# Fitting a nanobody to the strands and loops of a PadR regulator

How do you grip a surface where oily and charged side chains sit side by side? This site on a PadR family transcriptional regulator from Lachnospiraceae mixes aromatic strands with loops rich in acids and bases. Covering nonpolar groups is generally favorable, but burying a charge without a partner is costly.

Target: MELKDKFRKGLMDMLVLKVLSRKDSYAYQIAQTLENVSQNAVTFAVPSMYPLLNRLQRQGFVSSYFLDDPKHRERVYYHIEPAGREQLDLLTEAYSKVKNGVEAILNYSISDMDE

Starting nanobody: QVQLQESGGGLVAAGGSLRLSCAASGNTSRIAAMGWYRQAPGKERELVASITIYDDINYADSVKGRFTISRDNAKNTVYLAMASLKPEDTAVYYCAARHFMTGGDIYGSAERNQYWGQGTQVTVSS

The predicted pose of the binder on its target:
């Protein structure tokens, strides 16, 4: 497992819900969006994304539908539900608190603690 | 669970126009997409046009520029305006709808959550 994969573990629910909050997408589009927007810092193999998406659907955070494409076989699109938007907000808030805490720890010095 | 009723088919001369309608009733609150398919004698059913509840539209290449799909926001009705009709457009046209799959829906248990109308004949004479 690459070092960057260890850092992104535990964030994928939030990131996938964020992508879907912008536009209904199929699994390949979600993976492409994550990769492109993050400049390859976040990569996720498309076959491995389906267990995550299925879990989000079982939890009521997303729904899905088949949509035919005239040039290709039909695709399964995912749609964020209102509960998923609430979950995204909770995850984003929790992430922000942890991120700020991590930054504080990584940047502290003995003199900073005296202030 | 969803009933689909097509109307507007008929006989029309080449170059003519026709407008198909499809009204959905029953459990319509979870419809994610609707569309039109057609089947000519001896051929497989093919997608003509589809539209999602977000107005994302797809057309088959053979109808692009001649056909327009639209929907009525309030009435669970989808339309296919067909212009510049050709004899090769002759087919039975079927309305279809797909529901969102949610919660514990089991893959394959509802035929991919797709429902079909009875079809309406469109015949374009040369």
């Amino acid at each position: 497992m690459e070092l960057k994969d260890k850092f992104r573990k535990g964030l994928m629910d939030m990131l996938v819900l964020k992508v879907l909050s912008r536009k209904d997408s199929y699994a390949y589009q979600i993976a492409q969006t994550l990769e492109n927007v993050s400049q390859n810092a976040v990569t996720f193999a498309v076959p491995s994304m389906y267990p995550l998406l299925n879990r989000l659907q079982r939890q009521g955070f997303v729904s899905s539908y088949f949509l035919d494409d005239p040039k290709h076989r039909e695709r399964v699109y995912y749609h964020i539900e209102p509960a998923g938007r609430e979950q995204l907000d909770l995850l984003t808030e929790a992430y922000s608190k942890v991120k700020n805490g991590v930054e504080a720890i990584l940047n502290y010095s003995i003199s900073d603690m005296d202030e | 669970q969803v009933q689909l009723q097509e109307s507007g088919g008929g006989l029309v001369a080449a170059g003519g126009s026709l407008r198909l309608s499809c009204a959905a009733s029953g459990n319509t609150s979870r419809i994610a997409a609707m569309g039109w398919y057609r089947q000519a004698p001896g051929k497989e059913r093919e997608l003509v046009a589809s539209i999602t509840i977000y107005d994302d539209i797809n057309y088959a290449d053979s109808v692009k520029g001649r056909f327009t799909i639209s929907r009525d926001n309030a009435k669970n009705t989808v339309y296919l305006a067909m212009a510049s009709l050709k004899p090769e457009d002759t087919a039975v046209y079927y309305c279809a709808a797909r529901h969102f799959m949610t919660g514990g829906d089991i893959y394959g248990s509802a035929e991919r959550n797709q429902y079909w109308g009875q079809g309406t004949q469109v015949t374009v004479s040369s």

Numbering runs sequentially along each chain, without an antibody scheme. All structures and outcomes here come from computational predictions of the interface, not from measurements. Each variant carries one substitution in the nanobody and is compared with the working design, the best so far.

## 1. T52L

Q: What does T52L, a larger and oilier residue in CDR2, do?

A: It ranks about the same. T52 rests against target L67, and leucine keeps that contact while also reaching target Y65. The extra reach brings no evident benefit, so threonine stays.

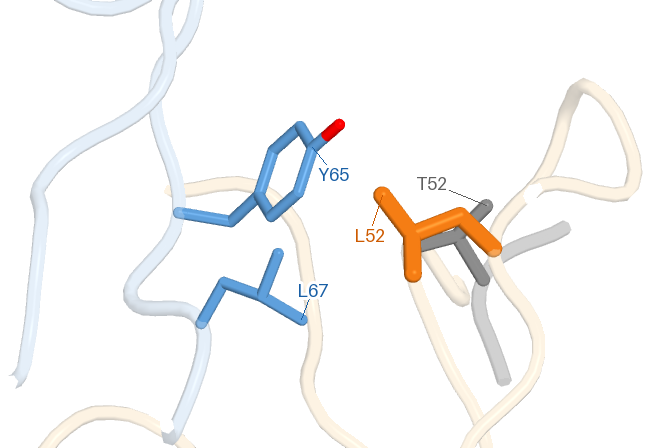
T52L beside target Y65 and L67, with the old side chain gray, the new one orange and target residues blue. The close-ups each come from a single predicted structure, whose polar contacts are dashed; the discussion ignores those that don't recur across predictions.

## 2. R112Y

Q: How does R112Y in CDR3 fare?

A: The modelled interaction is essentially unchanged. R112 lies against target F66 and forms a salt bridge with target E74. Tyrosine finds no lasting partner, although binder A110 now touches E74. The bridge appears dispensable, but the substitution is not kept.

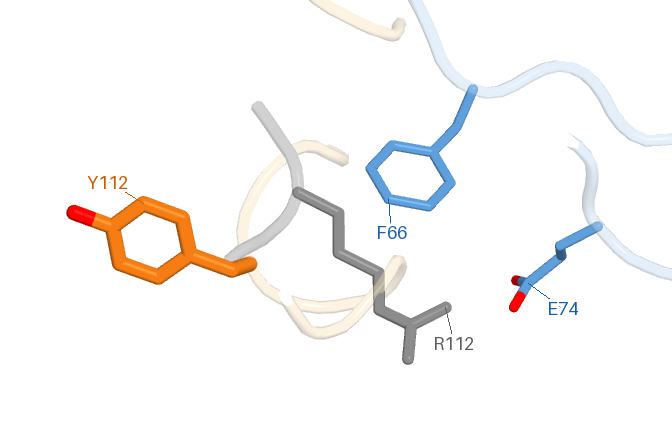
R112Y with target F66 and E74.

## 3. N58G

Q: What happens when N58G removes a CDR2 side chain?

A: The ranking hardly moves. N58 only grazes target L67, D68 and P70, so there is probably little to lose in this pose. Glycine makes no persistent contact, while binder M101 gains a backbone hydrogen bond to target Q57. Asparagine remains.

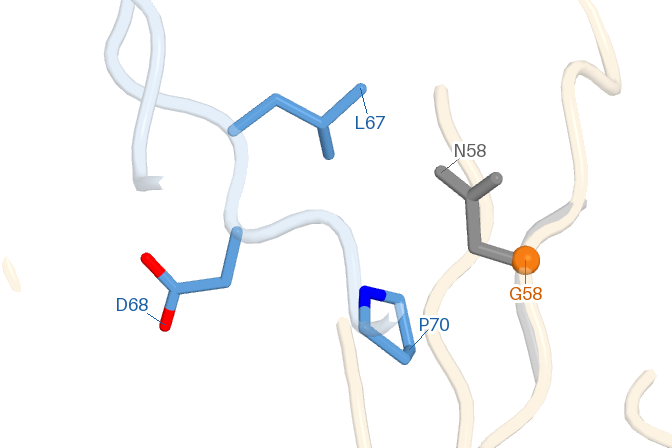
N58G near target L67, D68 and P70.

## 4. R98L

Q: What is the effect of R98L at the base of CDR3?

A: It is expected to reduce affinity. R98 leans on target F66, hydrogen-bonds to its backbone and forms salt bridges with target D68 and E74. Leucine cannot make those polar bonds, but the variant has no reliable placement, leaving the cause uncertain. It is dropped.

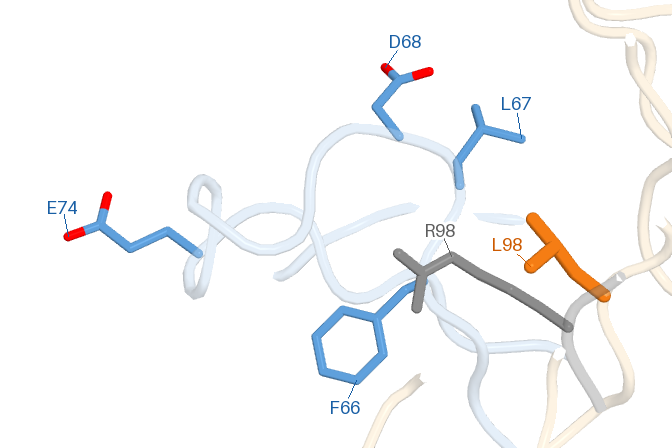
R98L with target F66, L67, D68 and E74.

## 5. R98K

Q: And R98K, which keeps the positive charge?

A: This variant ranks level with the working design. Lysine retains the salt bridge to target E74 but gives up those other links to D68 and F66. Arginine's full network therefore seems unnecessary, though R98 stays for lack of a gain.

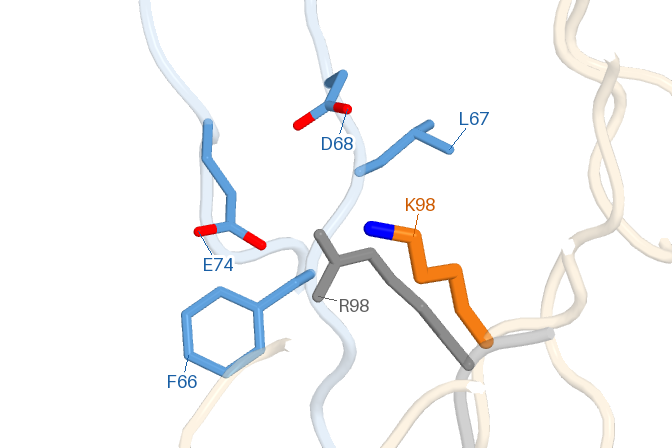
R98K with target F66, L67, D68 and E74.

## 6. R98Q

Q: What about R98Q, polar but neutral?

A: The modelled interaction gets weaker. Glutamine can donate hydrogen bonds but cannot reproduce arginine's salt bridges to target D68 and E74. The prediction settles on no dependable arrangement, so we cannot tell whether that is the reason. The variant is set aside.

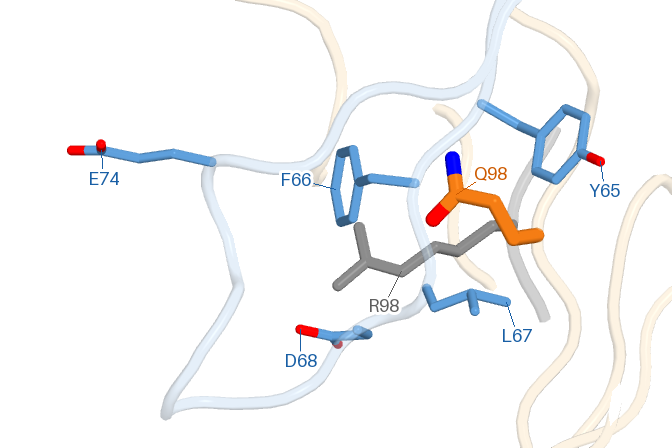
R98Q among target Y65, F66, L67, D68 and E74.

## 7. S50A

Q: What follows when S50A removes a hydroxyl from CDR2?

A: The variant ranks worse and is discarded. S50 merely brushes target L67 and D68, and the alanine version cannot be placed with confidence. Such faint contacts do not explain the loss; the serine might instead support the nanobody's own structure.

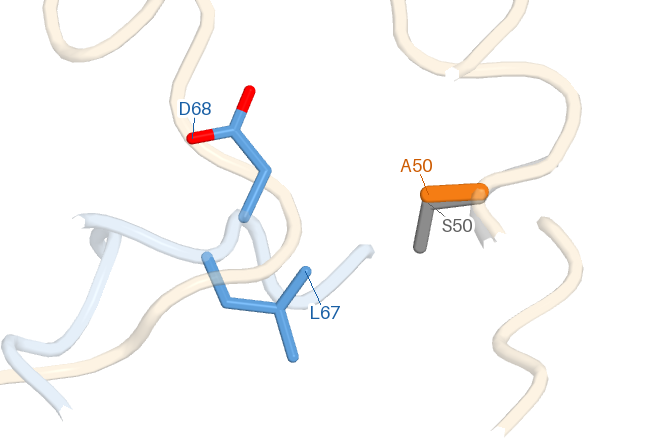
S50A, overlaid on the earlier design's pose, near target L67 and D68.

## 8. R30H

Q: How does R30H in CDR1 compare?

A: Predicted affinity stays about where it was. R30 forms a salt bridge with target E81, whereas the shorter, mostly neutral histidine holds on to nothing consistently. That ion pair seems to contribute little, perhaps because water competes for both charges. R30 is retained.

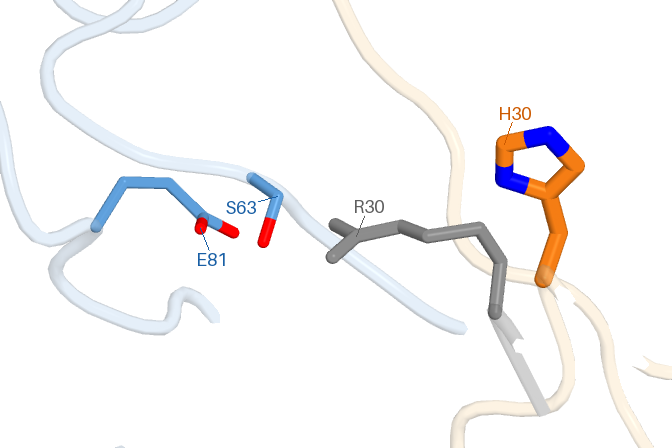
R30H with target S63 and E81.

## 9. Y54D

Q: What comes of Y54D, which swaps a CDR2 ring for a small acid?

A: It is expected to enhance affinity greatly. Y54 sits against target D24 and H79 and hydrogen-bonds to the histidine. Aspartate loses these contacts and puts its negative charge near that of D24, normally an unfavorable pairing.

The contacts do not account for the gain. Removing the bulky ring may let the loop settle more comfortably, but that is conjecture. Y54D enters the working design.

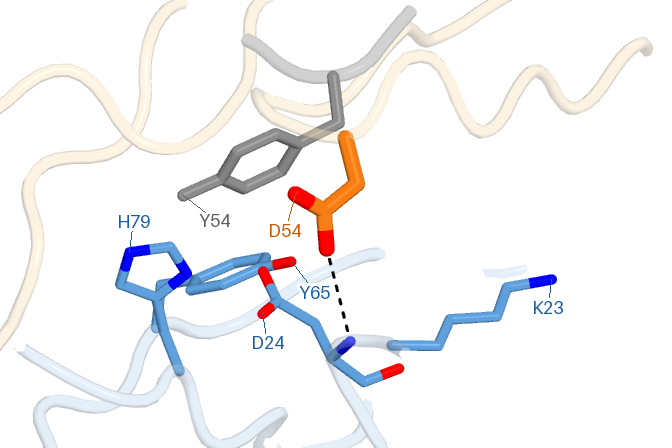
Y54D with target K23, D24, Y65 and H79.

## 10. R98L

Q: How does R98L behave with Y54D in place?

A: It ranks far worse. Here R98 still engages target F66 and E74, though it no longer bridges to D68. Leucine again leaves the complex without a trustworthy pose, and is rejected in this background too.

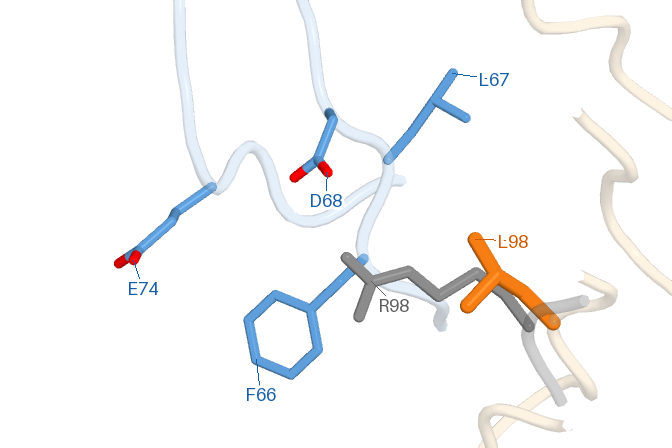
R98L in the Y54D background, with target F66, L67, D68 and E74.

## 11. R98V

Q: What does the smaller R98V do at the same position?

A: The modelled interaction gets stronger, and R98V is carried forward. Valine trades arginine's polar bonds for nonpolar contact with target F66 and L67, and the nanobody repositions. Binder A33 now meets target Y65 and L67, and framework Y37 moves its hydrogen bond from the side chain of target D68 to the backbone. Binder L47 leaves D68, and binder T52 leaves L67.

Charge is evidently not required here. Since leucine and glutamine fare poorly, valine's compact, beta-branched shape may permit a seating that longer neutral residues do not.

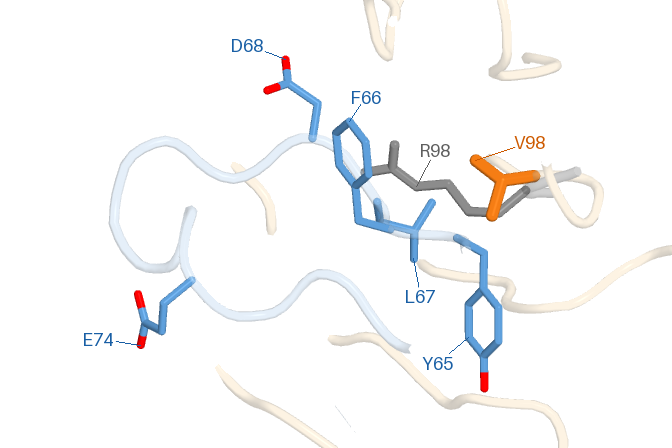
R98V among target Y65, F66, L67, D68 and E74.

## 12. N58R

Q: What happens when N58R puts a long cation in CDR2?

A: Affinity is predicted to fall. In the working design, N58 now hydrogen-bonds to target R75. Arginine instead touches target L67, forms a salt bridge with D69 and hydrogen-bonds to Y77.

However, the nanobody shifts: its A33 loses target Y65 and L67, and its Y37 returns to the side chain of target D68. The new bonds apparently fail to compensate, so N58 stays.

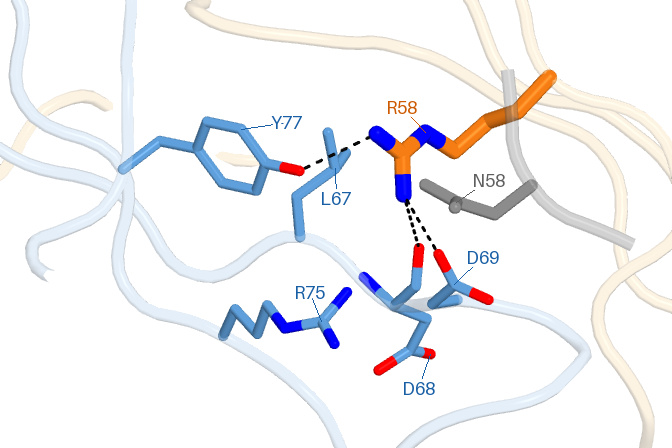
N58R with target L67, D68, D69, R75 and Y77.

## 13. Q114K

Q: How does Q114K, near the end of CDR3, turn out?

A: It ranks worse and is not adopted. Q114 lies along target L67 and hydrogen-bonds to the backbone of target D68. Lysine exchanges both for a salt bridge with D68, while binder A33 and Y37 lose the contacts they gained with R98V. The neutral amide seems the better fit against this loop.

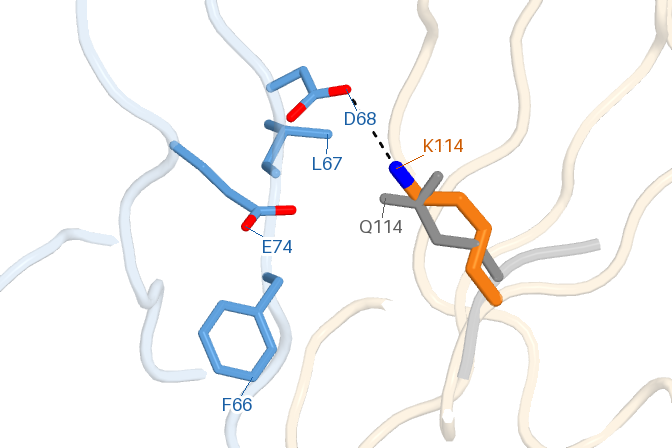
Q114K with target F66, L67, D68 and E74.

## 14. A33V

Q: What does the added bulk of A33V do in CDR1?

A: The modelled interaction weakens. Valine touches target Y65 and L67 just as alanine does, but the binder moves, losing its R30 bridge to target E81, its T52 contact with target Y65 and its Y37 bond to the target backbone. The space probably suits only a small side chain, so alanine is kept.

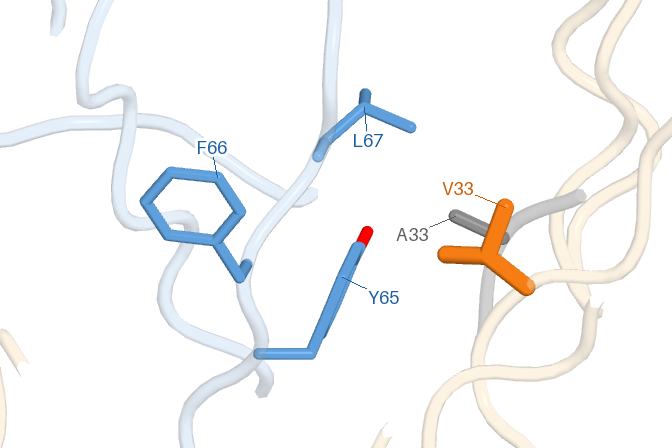
A33V against target Y65, F66 and L67.

## 15. D56W

Q: What results from D56W, a large aromatic replacing a CDR2 acid?

A: It is expected to enhance affinity. D56 forms a salt bridge with target K23 and both touches and hydrogen-bonds to target Y77. Tryptophan spreads across K23, Q29 and Y77 and hydrogen-bonds to the backbone of target D24. Binder D54 gains a backbone hydrogen bond to K23, while binder A110 lets go of target F66 and D68.

The broad ring, with its NH donor, plausibly offers more than the ion pair did. D56W joins the working design.

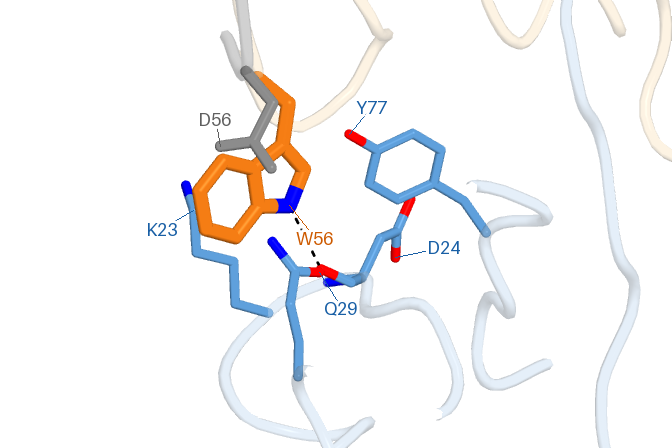
D56W with target K23, D24, Q29 and Y77.

## 16. N58R

Q: How does N58R fare alongside D56W?

A: The modelled interaction gets much weaker. N58 here hydrogen-bonds to both target R75 and Y77. Arginine gives these up for a salt bridge with target D69, bringing its positive charge close to R75. Lost hydrogen bonds and repulsion may both contribute, and asparagine again stays.

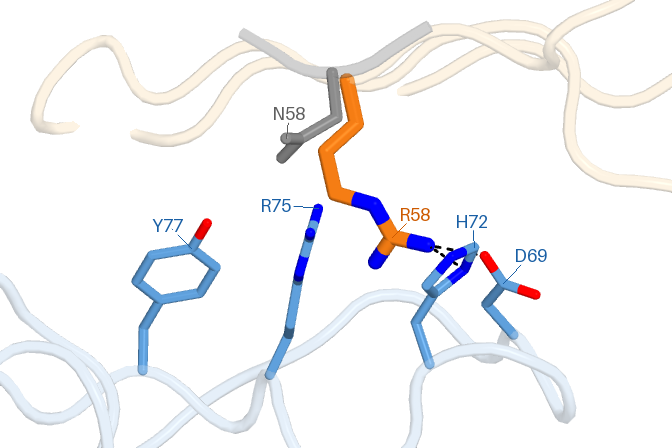
N58R in the D56W background, with target D69, H72, R75 and Y77.

## 17. F100L

Q: What is the effect of F100L, aromatic to aliphatic, in CDR3?

A: A large drop in affinity is predicted, and the variant is rejected. Leucine touches the same target residues as phenylalanine: S63, Y65 and H79. Yet the nanobody slips, undoing its A33 contacts and its Y37 bond to the target backbone, even as its R112 regains target E74. The flat ring probably braces the binder on these strands in a way leucine cannot.

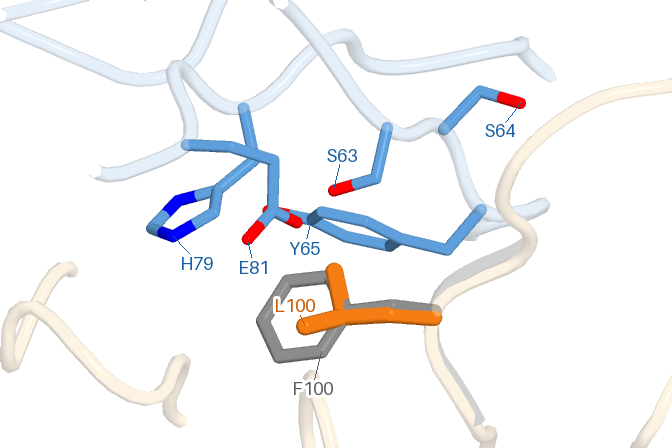
F100L with target S63, S64, Y65, H79 and E81.

## What this target wants

The best design overall carries Y54D+D56W+R98V. It ranks far better than the start, and its predicted interface is moderately confident.

Final nanobody: QVQLQESGGGLVAAGGSLRLSCAASGNTSRIAAMGWYRQAPGKERELVASITIDDWINYADSVKGRFTISRDNAKNTVYLAMASLKPEDTAVYYCAAVHFMTGGDIYGSAERNQYWGQGTQVTVSS

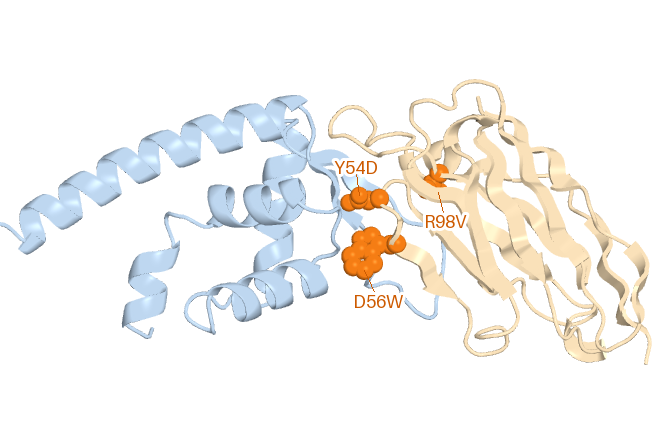
The final complex, with the target pale blue, the binder pale orange and side chains that differ from the start as orange spheres.

The predictions favor close-fitting nonpolar contact around target Y65, F66 and L67. On the binder, that means an aromatic ring at 100, a small alanine at 33 and a compact valine at 98. Binder M101, never varied, adds a backbone-to-backbone hydrogen bond with target S64.

Around this core, they favor neutral hydrogen-bonding groups: binder Q114 and Y37 at the backbone of target D68, and binder N58 at target R75 and Y77. Near target K23 and D24, they prefer tryptophan at binder position 56 and aspartate over tyrosine at 54, the latter for unclear reasons. Serine is preferred to alanine at 50.

In the binder, the predictions argue against leucine or glutamine at 98, leucine at 100, extra bulk at 33, arginine at 58 and lysine at 114. Salt bridges are a poor guide here: several disappear without penalty, while new ones to target D68 and D69 accompany weaker modelled binding.